# Eighteen substitutions' worth of lessons would be too neat a title: a walk-through of a minibinder against an Hpt domain*(Please discard the line above, which was a false start. The document begins below.)*

# Designing a minibinder against an Hpt domain-containing protein

The target is an Hpt domain-containing protein from Alphaproteobacteria.

Target sequence: MTSESTWDESIVLDVAHLDGYTGGDTELAREVLKIFIDNAPSYLADLGDADCQSWRSSAHKLKGAARGIGAWRLARAAERAEFLGEPAANDDRRVAILKEMSARLEQLKERIQSF

Starting binder sequence: SVRAFPREAIKRVIEFLKEHAHEGDAEEQALQIAEDTAGEHVPAADSEEEREEIIDQHYHNEDFAGILNLILDHYLNN

Here is the predicted structure of the unmutated complex.
């Protein structure tokens, strides 16, 4: 079993983490979160379209963005996608993790709306 | 302080890219802005080697890199 990060997967958005990088600047935090929401759907779509050779790097990209803002729940799902390595396009594990990531992204979008 | 540089770097990079994302070297310039901002916030160090270690510890962490790359991608590929 690959060693998972220590992120608390129950946390949709760790506001304290984001605040640490935005220095308590709420307007900057909102701008970063808007940039995330504007790009995350395409990151997920790109992952779904990835061939086996680009799967890991596509998952890593979404993992990086999610962990950057403190979205531990989505980041953990992206990490699990990355751990699949180079799955074939018809690998059932791709379908399952993409569905999970989509659900977690929708949770995050709802959380950000109330930010 | 060294904790203040992520905020300032993020802010300056966003401001730069809003005006300059169309330029052919925009990514290189944005990365230089982030690195220069880190250098401004590093406490006085006894050597250039110590200064570089402080910058590397705080500038190259994966969480900050994730935010920076998201911003770059947004302005340069959208």
């Amino acid at each position: 079993m690959t060693s998972e990060s220590t992120w608390d997967e129950s946390i949709v958005l760790d506001v304290a983490h984001l605040d640490g990088y935005t220095g308590g600047d709420t307007e900057l935090a909102r701008e970063v979160l808007k940039i995330f929401i504007d790009n995350a759907p395409s990151y997920l779509a790109d992952l779904g379209d990835a061939d086996c050779q680009s799967w890991r790097s596509s998952a890593h990209k979404l993992k990086g963005a999610a962990r950057g803002i403190g979205a531990w729940r989505l980041a953990r799902a992206a990490e699990r996608a990355e751990f699949l390595g180079e799955p074939a396009a018809n690998d059932d594990r791709r379908v399952a993790i993409l569905k999970e990531m989509s659900a977690r992204l929708e949770q995050l979008k709802e959380r950000i709306q109330s930010f | 302080s060294v904790r203040a540089f992520p905020r300032e770097a993020i802010k300056r990079v966003i401001e730069f890219l809003k005006e300059h994302a169309h330029e052919g070297d925009a990514e290189e310039q944005a990365l230089q802005i982030a690195e220069d901002t880190a250098g401004e916030h590093v406490p006085a160090a006894d050597s250039e080697e110590e200064r570089e270690e402080i910058i590397d510890q705080h500038y190259h962490n994966e969480d900050f890199a994730g935010i920076l790359n998201l911003i770059l991608d947004h302005y340069l590929n959208n």

No laboratory measurements stand behind what follows: the structures and the effects on binding are all computational predictions.

1. The first round made the substitutions E62G and D73E in the starting design, and the predicted effect was negative. Both positions lie on the binder's helix 4. E62 had paired its negative charge with the target's R67, while G62, with no side chain, only grazed R67 and G64. D73 had made a hydrogen bond to the target's Y43 and a salt bridge with its K61; E73 kept the salt bridge but lost the hydrogen bond. The lost charge at 62 probably hurt, though the round cannot separate the two changes. The starting design remained the best design so far.

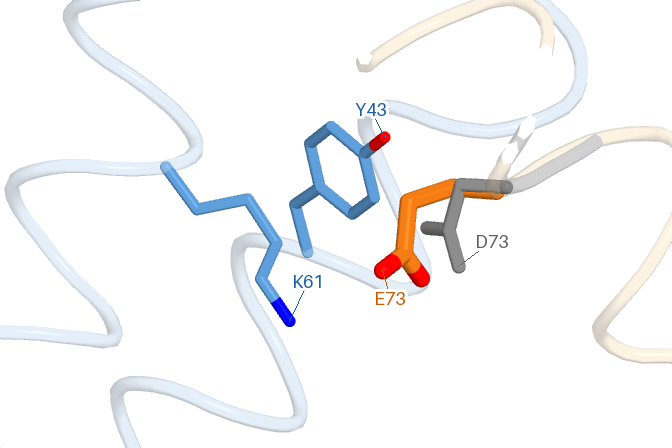
Close-up of D73E with target residues Y43 and K61; the old side chain is gray, the new one orange and the target's residues blue. Each close-up shows one of several predicted models, with close polar atoms joined by dashes; the description keeps to bonds found in a majority of the models.

2. Next came F64L, I67Y and D73I, all on helix 4. Predicted binding was greatly reduced, and none of the three was kept. In the best design so far, F64 and I67 both lay against the target's Y21, I67 also touched G68, and D73 held Y43 and K61. The modelled complex was too uncertain for new contacts to be read. One likely contributor is I73, whose greasy side chain can neither hydrogen-bond to Y43 nor pair with K61.

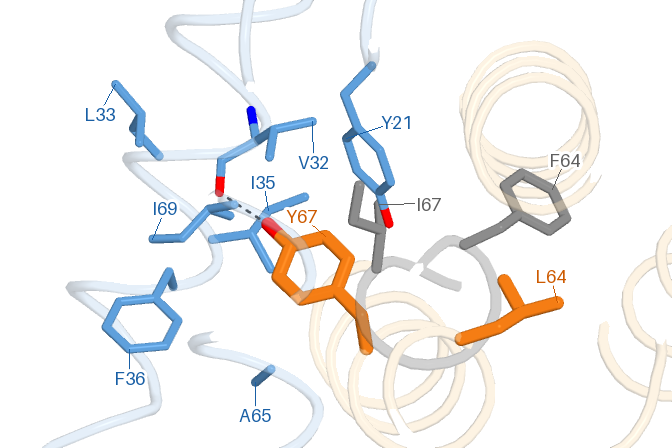
Close-up of I67Y and F64L with target residues Y21, F36, A65 and I69.

3. N61S, D63A and N78Q were then tried together, and predicted binding was essentially unchanged. They were not carried forward. S61, in the loop before helix 4, kept the hydrogen bond to the target's Y21, and Q78, at the binder's far end, kept the one to N39. A63 still touched Y21 but gave up D63's contact with H17 and its salt bridge with R67. Because the first two swaps were polar for polar, their preserved hydrogen bonds may explain part of the tolerance.

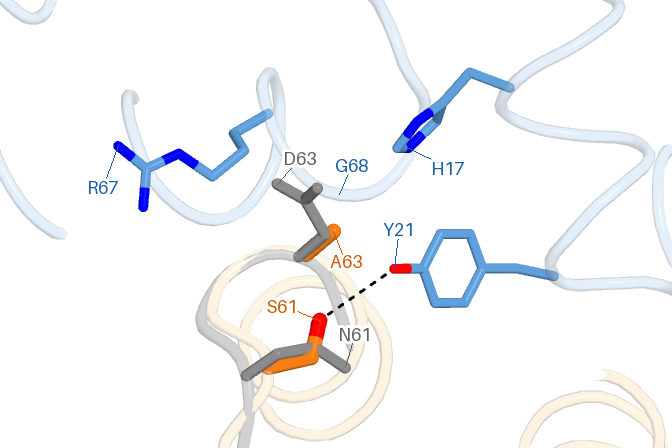
Close-up of D63A and N61S with target residues H17, Y21, R67 and G68.

4. The substitutions R7W and K18E, both on helix 1, made the modelled interface deteriorate, so the starting design still led. R7 had formed a backbone-to-backbone hydrogen bond with the target's Y21 and a salt bridge with D25. W7 lost both and settled against L18, Y21, T22, L28 and V32, while the neighboring I10 lost its contacts with Y21 and L28. K18 had paired with the target's E31; E18 placed a second negative charge near it. That repulsion is a plausible part of the cost.

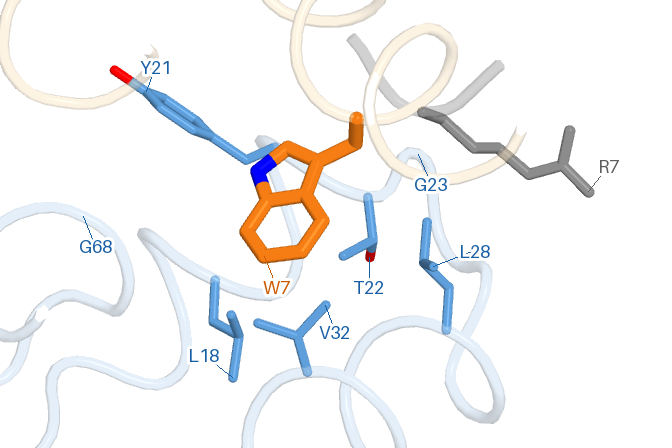
Close-up of R7W with target residues Y21, T22, L28 and V32.

5. With R7I and H74V, predicted binding was strongly reduced, and neither was adopted. I7 rested against the target's G20, Y21, T22 and G23 but had neither R7's backbone hydrogen bond to Y21 nor its salt bridge with D25. On helix 4, V74 still touched I35 and N39 but lost H74's hydrogen bond to N39. Two nonpolar side chains had replaced two polar ones, and the lost polar contacts probably mattered, in shares that cannot be told apart.

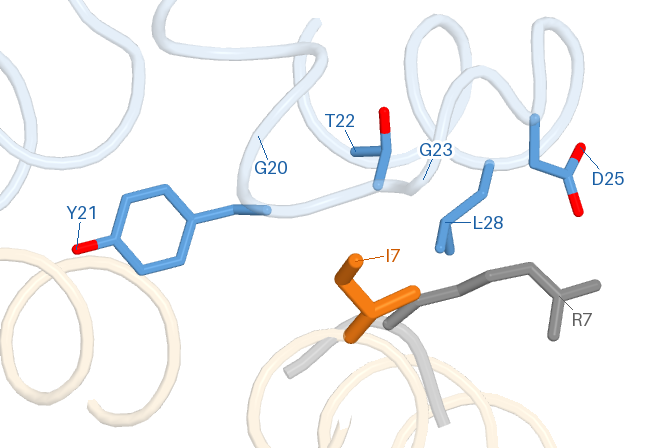
Close-up of R7I with target residues G20, Y21, T22, G23 and D25.

6. R7W returned in the next round alongside I14M and K18H, and again the predicted effect was negative; the starting design stood. This time W7 touched only the target's T22 and G23, again without the backbone hydrogen bond or the salt bridge. M14 kept I14's contact with E31 and added L28, and H18 exchanged a salt bridge with E31 for a hydrogen bond. Since positions 14 and 18 kept their contacts with the target, the losses at R7 are the likelier cause, though not a proven one.

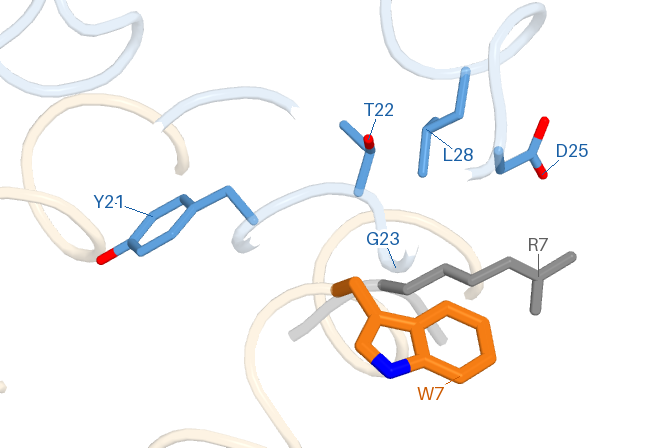
Close-up of R7W with target residues Y21, T22, G23 and D25.

7. F64M and D73S left predicted binding about the same, and the best design so far was not replaced. M64 lay against the target's Y21 as F64 had. S73 kept the hydrogen bond to Y43 and made another to K61 in place of D73's salt bridge. A small polar side chain therefore seemed adequate at 73, perhaps because it could still hydrogen-bond to Y43.

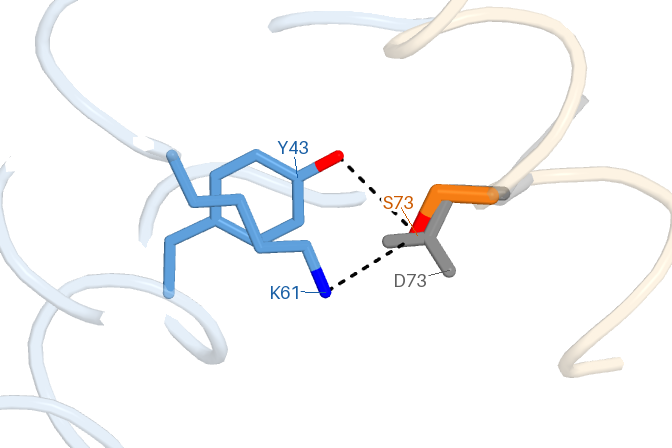
Close-up of D73S with target residues Y43 and K61.

8. I10V and D63I followed, and the modelled interface deteriorated badly; both were dropped. On helix 1, the shorter V10 kept I10's contact with the target's L28 but lost Y21. I63 touched H17, Y21 and G68 without D63's salt bridge to R67. Elsewhere, R7 lost its salt bridge with D25 and N61 its hydrogen bond to Y21. The missing charge at 63 cannot be the whole story, since D63A had been tolerated. The contacts do not settle which substitution did the damage.

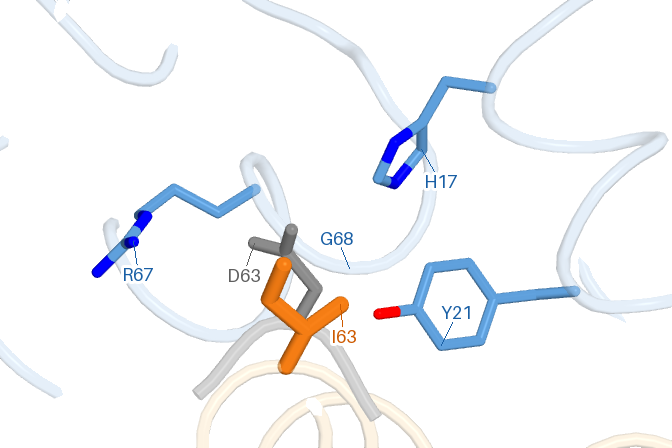
Close-up of D63I with target residues H17, Y21, R67 and G68.

9. The substitutions R7L, K11M and I67N sharply reduced predicted binding, leaving the starting design in place. R7 had held the target's Y21 and D25, I67 had lain against Y21 and G68, and K11 had only brushed L28. No dependable placement of the new side chains emerged. N67 put a polar group where a greasy one had met the target, and L7 could not pair with D25; either might have contributed.

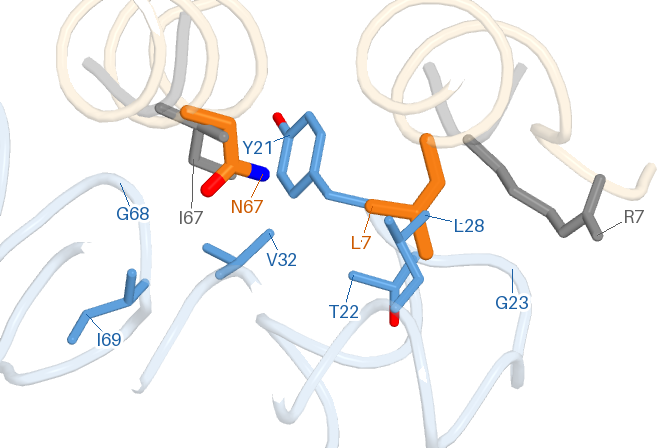
Close-up of R7L and I67N, with the variant laid onto the earlier design's pose, and target residues Y21, T22, L28 and G68.

10. P6V, E62S and F64Y were combined next, and the predicted effect was strongly negative, so none was retained. V6, near the start of helix 1, still lay against the target's Y21. S62 replaced the salt bridge with R67 by a hydrogen bond. Y64 made only slight contact with Y21, where F64 had rested firmly, and I10 and N61 lost their contacts with Y21 too. Tyrosine's added hydroxyl may have suited that greasy contact poorly, but the three changes were not separated.

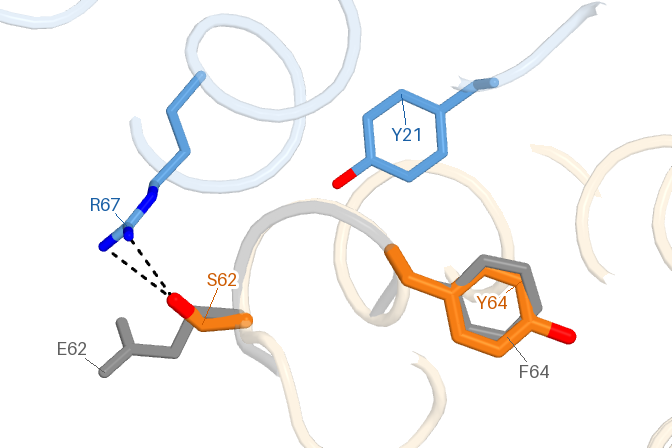
Close-up of E62S and F64Y with target residues Y21 and R67.

11. H41F, Q57R and N61D came next, and predicted binding was improved; all three were carried forward in a new best design so far. Positions 41 and 57, on helices 2 and 3, showed no steady contact with the target before or after. D61 kept N61's hydrogen bond to the target's Y21 and also lay against its ring. E62 kept its salt bridge with R67 but packed less closely there. The extra contact at 61 may have helped, but F41 and R57 could have contributed in ways the contacts do not show.

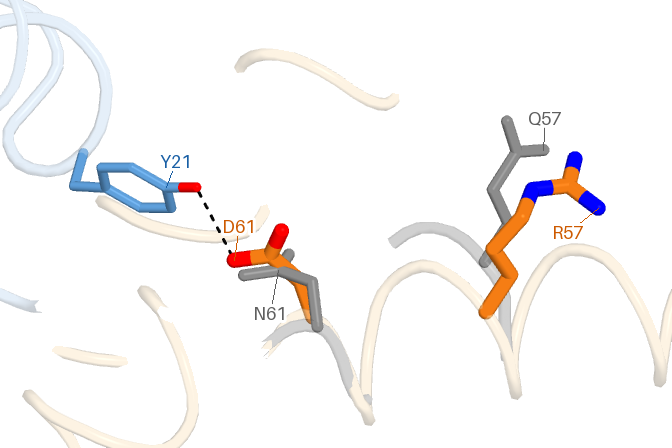
Close-up of N61D and Q57R with target residue Y21.

12. Starting from that design, P43A and E62P improved predicted binding again, and both were kept. Position 43, on helix 2, did not steadily touch the target. P62 gave up E62's salt bridge with the target's R67 but lay against that residue. On helix 1, R3 gained a salt bridge with D19 and contact with G23, K11 gained contact with L28, and R7 lost its salt bridge with D25. Proline is often well tolerated at the start of a helix, which might have favored P62; the pair was not tested apart.

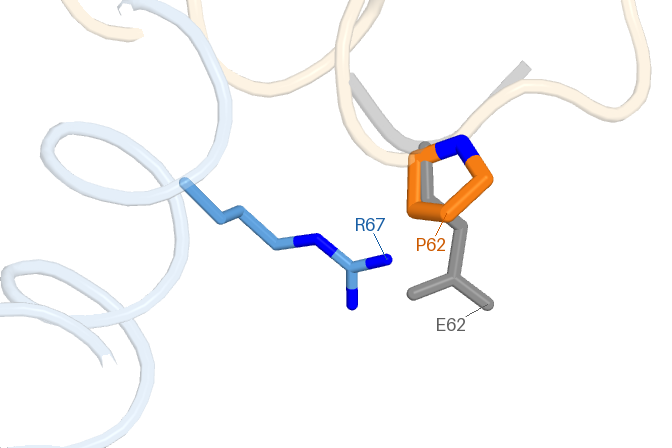
Close-up of E62P with target residue R67.

13. K11M and K18I, both on helix 1, left predicted binding about the same and were not adopted. M11 still touched the target's L28, as K11 had. I18 lost the salt bridge with E31 and made no steady contact of its own. R7 regained its salt bridge with D25, which may have offset that loss.

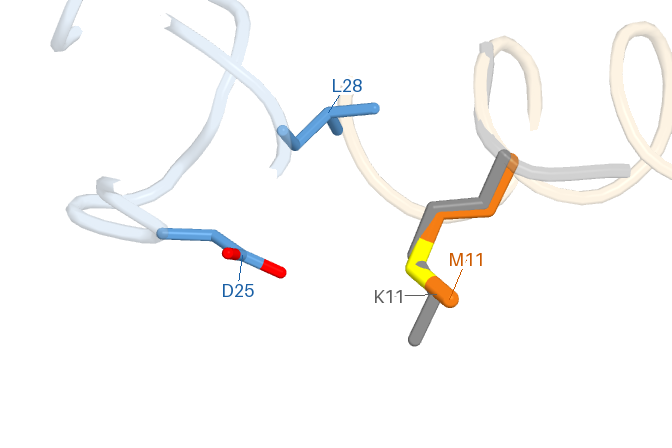
Close-up of K11M with target residues D25 and L28.

14. The substitutions D61N and I67V reduced predicted binding, so D61 and I67 stayed. N61 kept the hydrogen bond to the target's Y21 but not D61's packing against it. V67, one carbon shorter than I67, touched G68 but no longer Y21. Both changes thinned the contact around Y21, a reasonable explanation for the decline, although their shares are unknown.

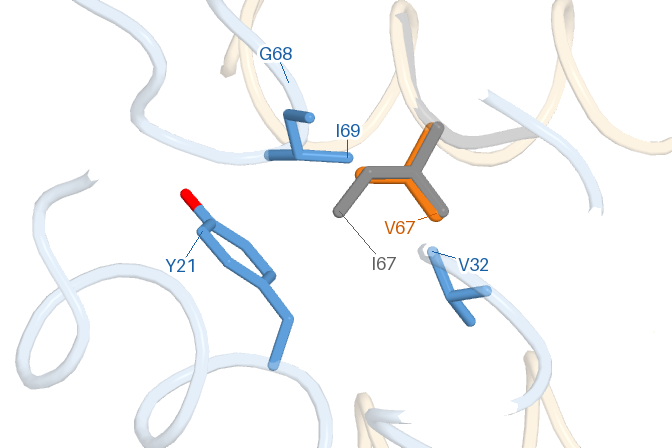
Close-up of I67V with target residues Y21, V32, G68 and I69.

15. R3S and D63E produced essentially no change in predicted binding and were set aside. S3 lost R3's salt bridge with the target's D19 and its contact with G23. E63 kept D63's contacts with H17 and Y21 and its salt bridge with R67, and lay against R67 as well. Glutamate carries the same charge as aspartate, which probably explains why position 63 accepted it.

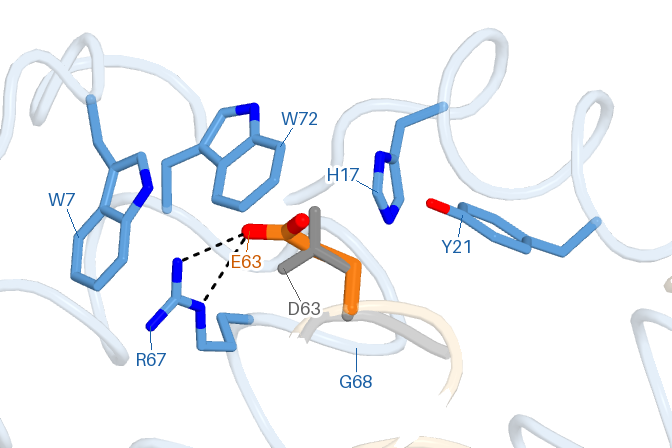
Close-up of D63E with target residues H17, Y21, R67 and G68.

16. R7N, I10P and K11F, all on helix 1, made the modelled interface deteriorate, and the best design so far was unchanged. N7 still touched the target's T22 and G23 but lost R7's backbone hydrogen bond to Y21. P10 and F11 made only slight contact with Y21 and L28, and R3 lost its contacts with D19 and G23. Proline within a helix tends to disturb it, so I10P is a plausible contributor.

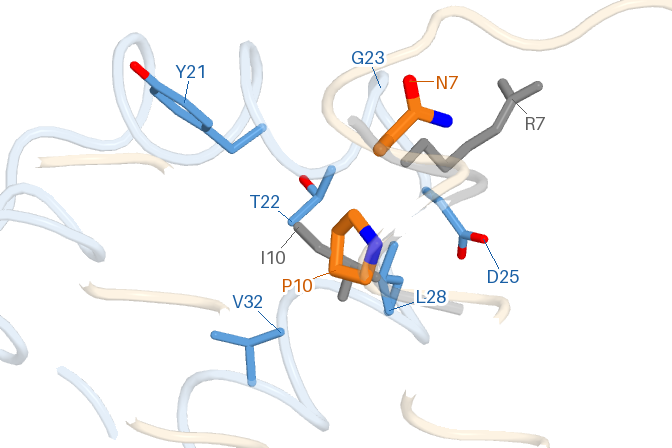
Close-up of R7N and I10P with target residues Y21, T22, G23 and L28.

17. For K11E, I14L and G66P the predicted effect was negative, and none was carried forward. E11 lost K11's contact with the target's L28, while L14 kept I14's contact with E31. P66, on helix 4, touched G64. R3 again lost D19 and G23, although R7 regained its salt bridge with D25. A negative charge at 11, on the side of the binder facing E31, may have been unwelcome, but G66P could equally have contributed.

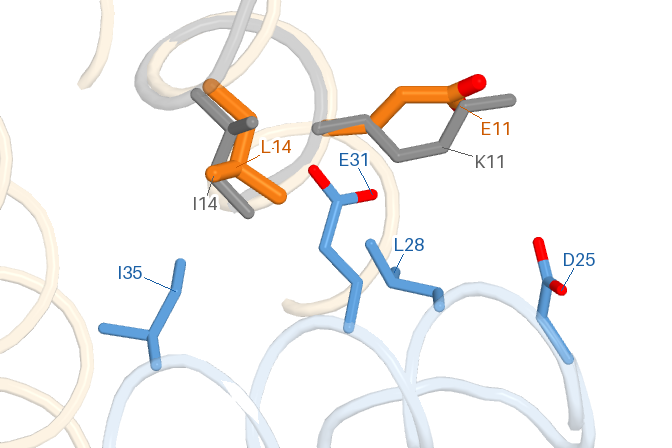
Close-up of I14L and K11E with target residues D25, L28, E31 and I35.

18. D63A and H74Y left predicted binding about the same, and the best design so far stood. A63 kept contact with the target's Y21 but lost H17 and the salt bridge with R67, much as before. Y74 lost H74's hydrogen bond to N39 yet lay against I35, D38 and N39. The larger aromatic surface may have made up for the lost hydrogen bond.

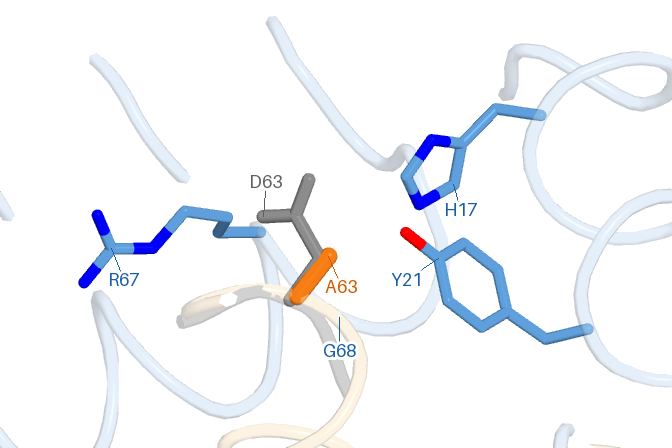
Close-up of D63A with target residues H17, Y21, R67 and G68.

That was the last round. The overall best was the design from round 12, carrying H41F, Q57R, N61D, P43A and E62P, and its predicted binding was far better than that of the starting design.

Final binder sequence: SVRAFPREAIKRVIEFLKEHAHEGDAEEQALQIAEDTAGEFVAAADSEEEREEIIDRHYHDPDFAGILNLILDHYLNN

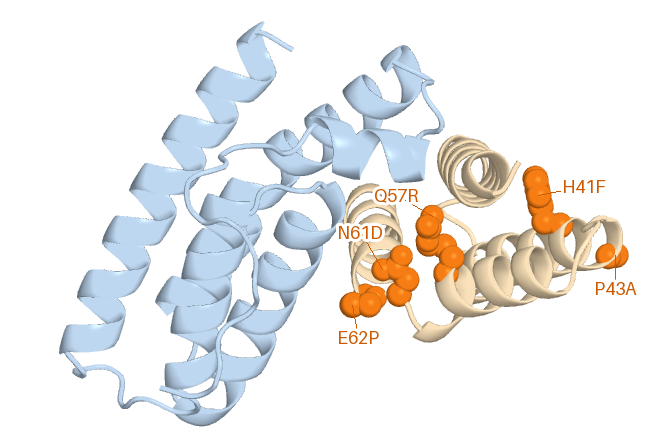
The whole final complex, with the target pale blue, the binder pale orange and the side chains that differ from the start shown as orange spheres.

What this target wants, according to the predictions, is a binder whose helices 1 and 4 close around its Y21. Greasy side chains suit much of that contact. I67 was the best choice tried: tyrosine, asparagine and valine all came with losses, though always alongside other changes. At 64, phenylalanine and methionine both served, while leucine and tyrosine appeared only in rounds that fell badly. I10 is worth keeping, since valine and proline there each accompanied a decline. L70, never changed, spans the target's I35, F36, Y43 and A65.

Polar side chains matter around that core. R7 should stay: tryptophan, isoleucine, leucine and asparagine all came with reduced predicted binding. Its salt bridge with D25 seems dispensable, however, since the final design lacks it. Position 61 favors a side chain that can hydrogen-bond to Y21, with aspartate the most promising. Position 73 favors a small polar side chain that reaches Y43; aspartate and serine both served.

Other positions are more forgiving. Position 63 accepted aspartate, glutamate and alanine, but isoleucine came with a large loss. K18 could become isoleucine without a predicted cost, yet a negative charge facing E31 is best avoided. At 62, proline accompanied an improvement, while glycine and serine accompanied losses. Most of these substitutions were tested in company, so each preference is a lead to test singly, not a settled rule.